# Mutating a minibinder against an archaeal ArsR-type protein

The target is an archaeal HTH arsR-type domain-containing protein: MKRKNKAQDKTLFTELLGTSPEIKALDFLLIHKNYDYSLTEIARNSNIGYTSIHLFWKKWVKQGIVKKTRRIGRAQMYELNRENALVKQLAELHDLVLKDFVDEEIAKSKVKIKKQAMTNKARIKART

The starting minibinder is: QSKEEKYERAYLYLKYYYGYDREEFEELYRRVKEGEEPEPEKYPPFYPTVWEFALEEIKELLKQ

This is the structural model for those sequences.
Amino acid sequence: MKRKNKAQDKTLFTELLGTSPEIKALDFLLIHKNYDYSLTEIARNSNIGYTSIHLFWKKWVKQGIVKKTRRIGRAQMYELNRENALVKQLAELHDLVLKDFVDEEIAKSKVKIKKQAMTNKARIKART
Amino acid sequence: QSKEEKYERAYLYLKYYYGYDREEFEELYRRVKEGEEPEPEKYPPFYPTVWEFALEEIKELLKQ
């Protein structure tokens, strides 16, 4: 069975919007939304530098994009604030990006099937 | 739309976000067919997102 990586730069979301630290962190939080995480865990799983996440994290807390939940030892835990109107829109966009990609993959499969049928028809005609 | 398309959609949702292969997907499909309500074991979501998309496709397919 192929090995599955938790932290990836190449998701559908990052392919559309780029790989800035902010977009990578959003992607992780939107995919993995049922748990809270320390800032170190978010940075690690998003494949961004711990210094980089500190450049925007205070702003995101202030804007209500993420919220503090609990402390575990010395670590402050955070989660995506699903009640925030901006977060709701980002989640809908994230879902739409996946749905559009899957629709395109299905459409490509239909074109491939049609192209194969046309090739078979041409082969049959040439033999007659 | 077709049964084959619904099946493939459900698989692609799980493949791209949970890393499922065909065997893992077939097992999930069987569990839903048998009436289970499986939860994502690796990444339980609090939004009804990729997991719910896949389960909805499977359930819609099974209604046909």
């Amino acid at each position: 069975m192929k090995r599955k990586n938790k932290a990836q730069d190449k998701t559908l979301f990052t392919e559309l919007l780029g790989t800035s630290p902010e977009i990578k962190a959003l992607d992780f939080l939107l995919i993995h939304k049922n748990y809270d995480y320390s800032l170190t865990e978010i940075a690690r799983n998003s494949n961004i530098g711990y210094t980089s996440i500190h450049l925007f994290w205070k702003k995101w807390v202030k804007q209500g994009i993420v919220k503090k939940t609990r402390r575990i030892g010395r670590a402050q835990m955070y989660e995506l604030n699903r009640e925030n109107a901006l977060v709701k829109q980002l989640a809908e966009l994230h879902d739409l990006v996946l749905k559009d990609f899957v629709d395109e993959e299905i459409a490509k499969s239909k074109v491939k099937i049609k192209k194969q049928a046309m090739t078979n028809k041409a082969r049959i005609k040439a033999r007659t | 739309q077709s049964k084959e398309e619904k099946y493939e959609r459900a698989y692609l949702y799980l493949k791209y976000y949970y890393g499922y292969d065909r065997e893992e997907f077939e097992e999930l499909y069987r569990r839903v067919k048998e009436g289970e309500e499986p939860e994502p074991e690796k990444y339980p979501p609090f939004y009804p997102t990729v997991w719910e998309f896949a389960l909805e496709e499977i359930k819609e397919l099974l209604k046909q």

All structures and changes in binding here are computed, not measured.

1. Would you keep the variant with Y to W at position 18 and F to R at position 53? Drop it; predicted binding suffers. The binder's Y18 has no steady contact, but F53 rests against the target's D95 and K99. Arginine might suit the aspartate yet repel the lysine. The variant has no reliable pose, so the starting design remains the reference.

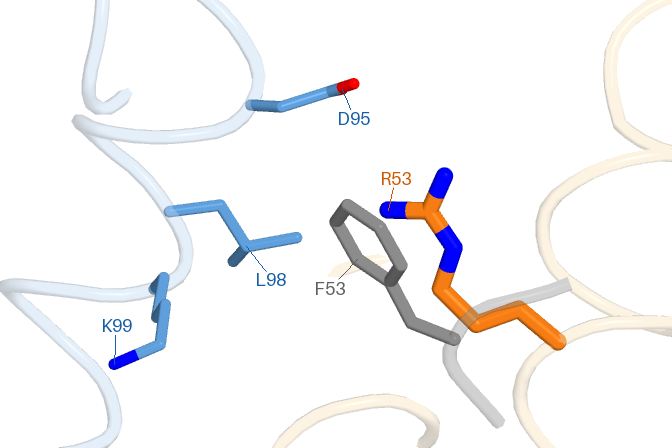
F to R at position 53 near the target's D95, L98 and K99, with the old side chain gray, the new one orange and target residues blue. The close-ups each come from a single predicted structure, whose polar contacts are dashed; a bond that most other predictions lack is treated as absent in the text.

2. Is binding diminished with E to L at position 5 and D to F at position 21? Yes, it is predicted to weaken. The binder's E5 touches the target's I106 and forms a salt bridge with K110, which leucine cannot do. That may matter more than changing D21, a loop residue without steady contacts, though the new pose is uncertain.

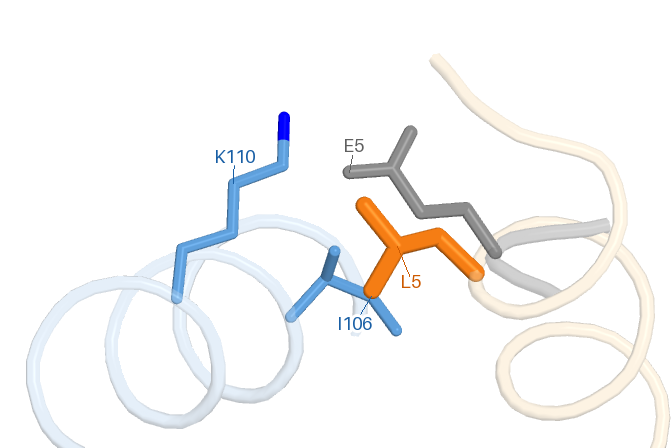
E to L at position 5, overlaid on the earlier pose, near the target's I106 and K110.

3. Do E to W at position 5 and T to L at position 49 leave binding intact? No, they impair modelled binding. No dependable pose emerges. Tryptophan cannot form a salt bridge with the target's K110, and leucine adds greasy bulk where threonine meets its charged K33 and D95.

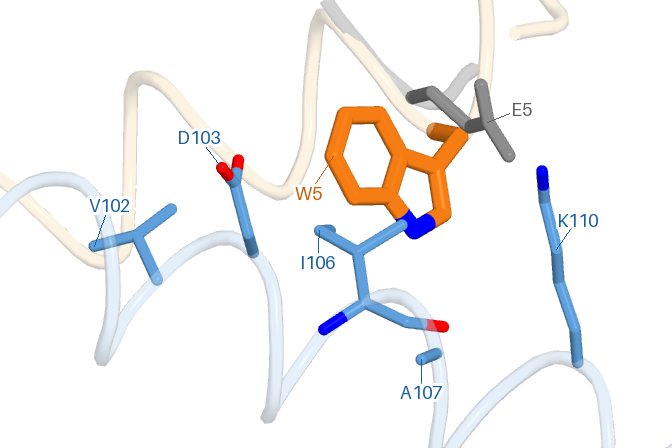
E to W at position 5, overlaid on the earlier pose, near the target's V102, I106 and K110.

4. Would you keep E to D at position 5, Y to W at 16 and Y to N at 17? Drop them; computed binding suffers. The binder's tyrosines cover the target's F101, I31, H94 and L98, a largely nonpolar surface that asparagine probably suits poorly. Aspartate keeps its charge but shortens its reach. The resulting pose is too uncertain to separate these effects.

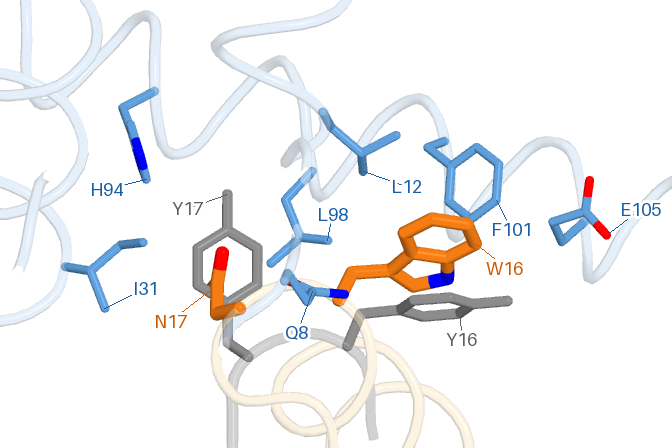
Y to W at position 16 and Y to N at 17, near the target's I31, H94, L98 and F101.

5. Is binding diminished with Y to D at position 20, P to L at 44 and T to A at 49? No, predicted binding is enhanced, and this variant becomes the reference. The new D20 and L44 make no steady contacts, while A49 only grazes the target's D95. The binder shifts, however: its Y47 leaves the target's R82 for I31 and H94, and its Y17 gives up H94. The gain may come from this reseating, but no single mutation can take credit.

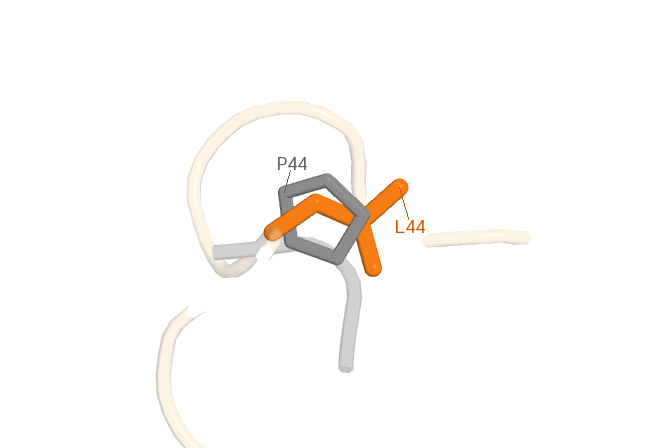
P to L at position 44, with the old binder overlaid on the new pose and no target residue close enough to draw.

6. Do Y to K at position 16, Y to W at 17 and F to W at 46 leave binding intact? No, they severely impair predicted binding. Lysine puts a charge where tyrosine meets the target's F101. The tryptophans may crowd the target's L12 and L98 (position 17) or I31 and H32 (position 46), though no trustworthy pose confirms this.

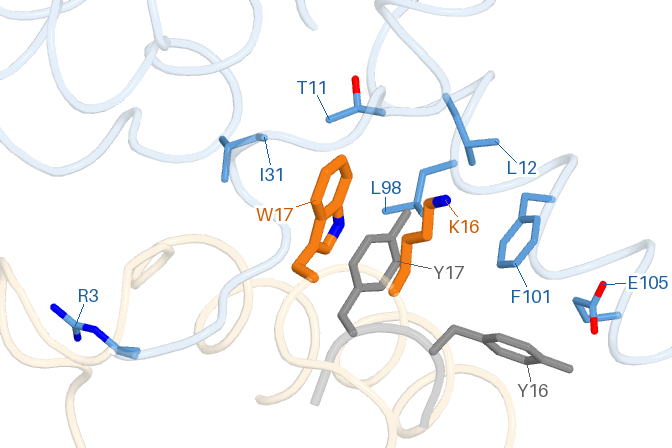
Y to K at position 16 and Y to W at 17, near the target's L12, L98 and F101.

7. Would you keep Y to I at position 16 and P to S at 45? Keep them; modelled binding improves, making this the reference. Isoleucine still sits against the target's F101, so that contact needs no aromatic ring. Serine trades proline's packing on the target's H32 for a hydrogen bond to Y35. Either change could help.

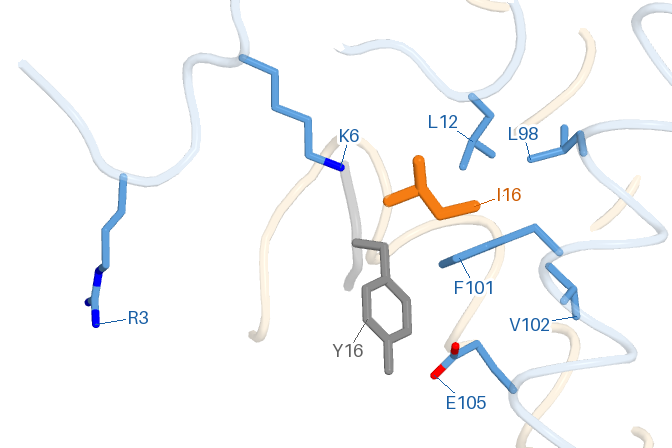
Y to I at position 16, near the target's L12, L98, F101 and V102.

8. Is binding diminished with I to L at position 16, P to K at 48 and V to H at 50? Yes, predicted binding falls sharply. In a shifted pose, leucine still meets the target's F101, and histidine packs more closely on L98 than valine does. But proline's contact with the target's K33 is gone, and its replacement merely brushes N34. Repulsion between the lysines is one possible cause.

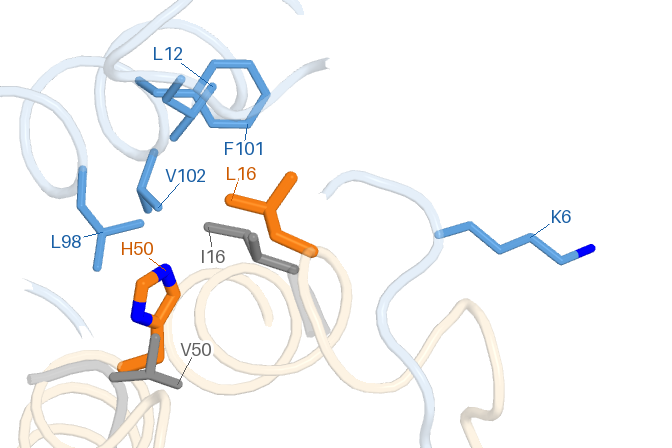
I to L at position 16 and V to H at 50, near the target's L98, F101 and V102.

9. Do L to I at position 12 and Y to H at 47 leave binding intact? No, computed binding is badly impaired, and the pose is unclear. The binder's L12 fits against the target's V102 and I106, where isoleucine's different branching may sit awkwardly. Histidine offers less surface than tyrosine to the target's I31 and H94.

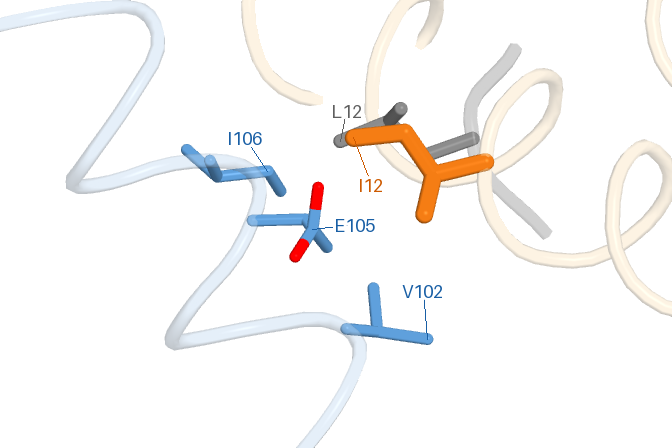
L to I at binder position 12, near the target's V102, E105 and I106.

10. Would you keep E to P at position 5 and V to M at 50? Drop them; predicted binding suffers greatly, with no convincing pose. Proline cannot pair with the target's K110 and may disturb the binder's first helix. Methionine lengthens a side chain that only skims the target's L98, to unknown effect.

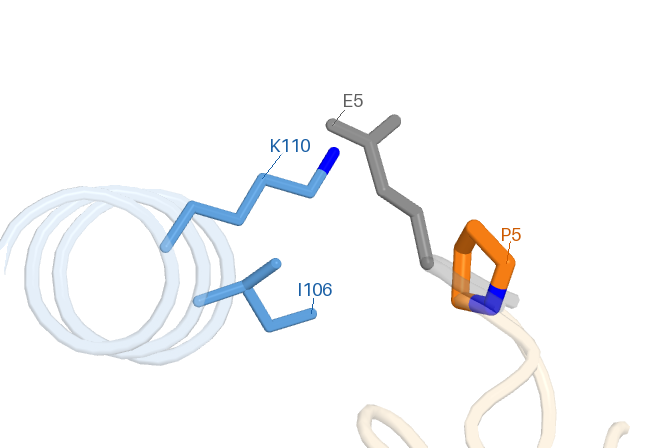
E to P at position 5, near the target's I106 and K110.

11. Is binding diminished with P to V at position 48 and L to Q at 55? Yes, modelled binding drops steeply. The binder's P48 leans on the target's K33, and its rigid ring may help start the fourth helix. L55 has no steady target contact, so glutamine might act through the fold. The variant's placement is unresolved.

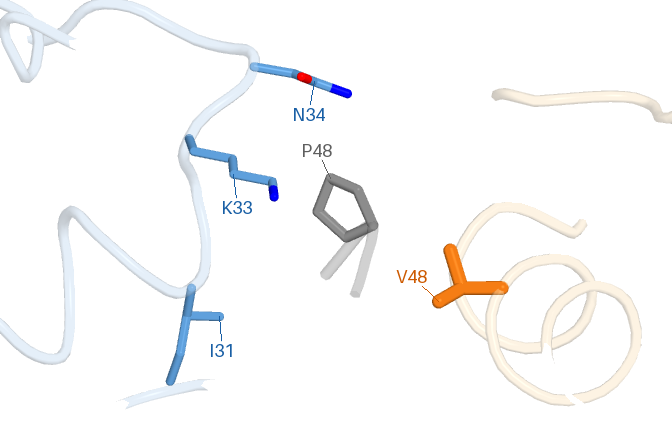
P to V at position 48, overlaid on the earlier pose, near the target's I31, K33 and N34.

12. Do L to K at position 12 and F to S at 46 leave binding intact? No, they greatly impair predicted binding and leave the pose in doubt. Lysine brings charge to the target's nonpolar V102 and I106, while serine removes the ring lying against I31 and H32. Both plausibly cost hydrophobic packing.

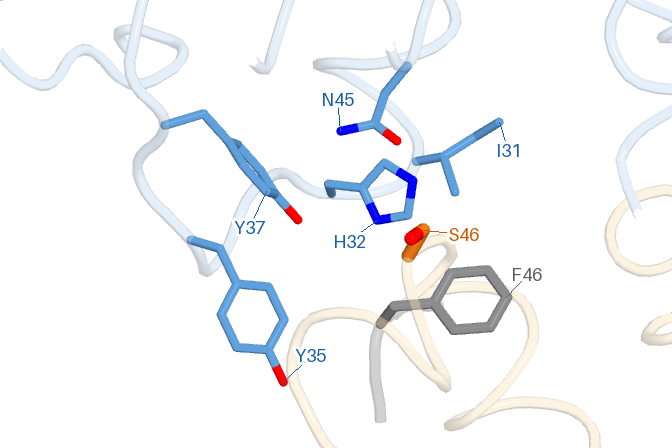
F to S at position 46, near the target's I31, H32 and Y35.

13. Would you keep I to E at position 16 and A to H at 49? Drop them; computed binding suffers heavily. Glutamate is an unlikely partner for the target's F101, and histidine may be too large where alanine just reaches D95. Without a settled pose, both remain guesses.

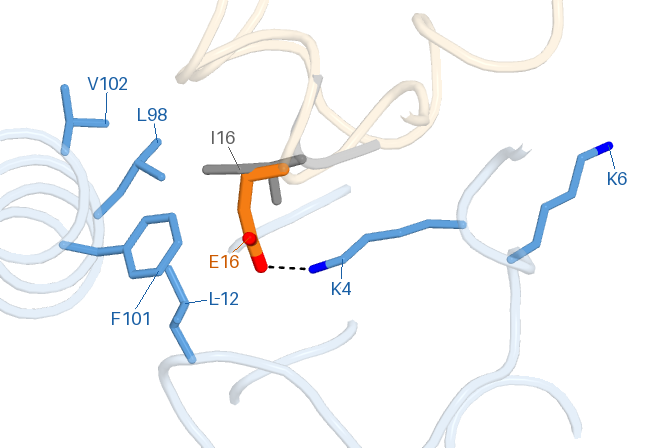
I to E at position 16, near the target's L12, L98 and F101.

14. Is binding diminished with R to M at position 9, L to M at 12 and G to S at 19? Yes, it is predicted to be far weaker, with no reliable pose. The binder's R9 and L12 both cover the target's V102 and I106. Methionines could offer similar packing, but not arginine's salt bridge to D103. Serine may also strain the loop where glycine grazes the target's K4.

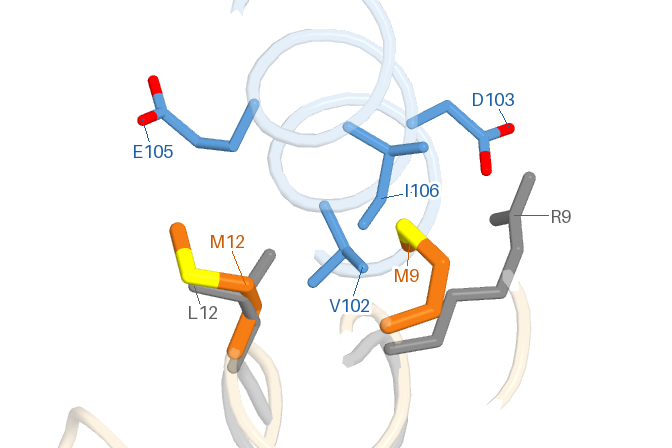
R to M at position 9 and L to M at 12, overlaid on the earlier pose, near the target's V102, D103 and I106.

15. Do Y to M at position 47 and F to H at 53 leave binding intact? No, modelled binding is severely impaired. Tyrosine covers the target's I31 and H94, and phenylalanine spans D95, L98 and K99. Flexible methionine and smaller, more polar histidine may replace these broad rings poorly; the pose is uncertain.

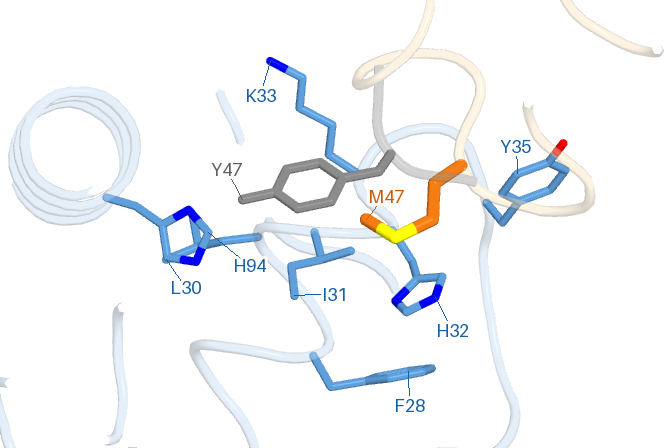
Y to M at position 47, overlaid on the earlier pose, near the target's I31, H32 and H94.

16. Would you keep Y to I at position 29 and L to M at 44? Keep them; predicted binding improves, and this becomes the reference. Position 29 has no steady contact before or after. The binder shifts, and M44 gains a backbone hydrogen bond with the target's N34. That bond does not require methionine, so the contacts only partly explain the gain.

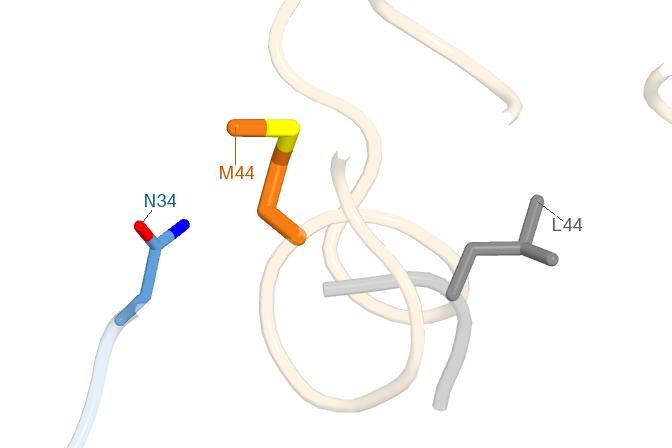
L to M at position 44 near the target's N34, with the old binder overlaid on the new pose.

17. Is binding diminished with E to V at position 8 and Y to I at 17? Yes, computed binding is much weaker, with no clear pose. The binder's E8 hardly reaches the target's I106, but Y17 packs against the target's T11 and L12 and hydrogen-bonds to the latter's backbone. Isoleucine lacks both the ring and the hydroxyl, making it the likelier culprit.

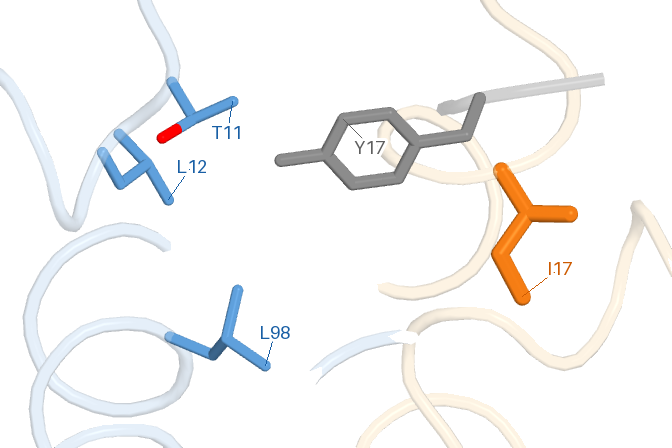
Y to I at position 17, near the target's T11, L12 and L98.

The best design is variant 16, predicted to bind far better than the start, with a confidently modelled interface: QSKEEKYERAYLYLKIYYGDDREEFEELIRRVKEGEEPEPEKYMSFYPAVWEFALEEIKELLKQ

It carries Y to I at positions 16 and 29, Y to D at 20, P to M at 44, P to S at 45 and T to A at 49.

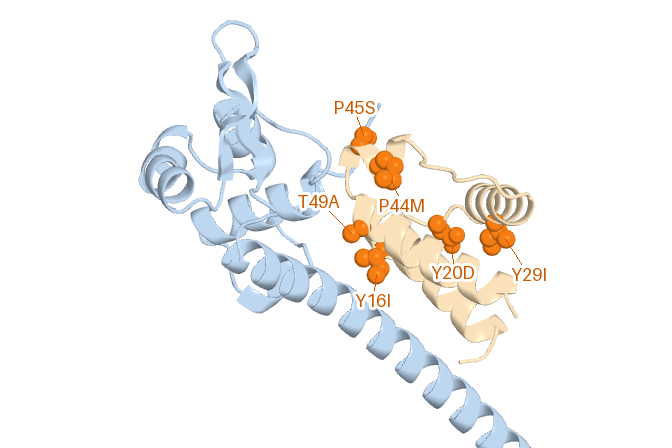
The final complex, with the target pale blue, the binder pale orange and side chains that differ from the start as orange spheres.

So what does this target want? The predictions favor nonpolar packing from the binder's L12, Y13, I16 and F53 along the target's L98, F101 and V102, with Y17 reaching its T11 and L12. Salt bridges flank this core: binder E5 with target K110, R9 with D103, and E52 with K33. Around the target's I31 to Y35, they favor aromatic F46 and Y47, rigid P48, and small S45 and A49.

They disfavor charge at binder positions 12 and 16, bulk at 49, loss of the charges at 5 and 9, and replacement of the rings at 17, 46, 47 and 53. Every variant combines mutations, so each single-position preference remains an inference.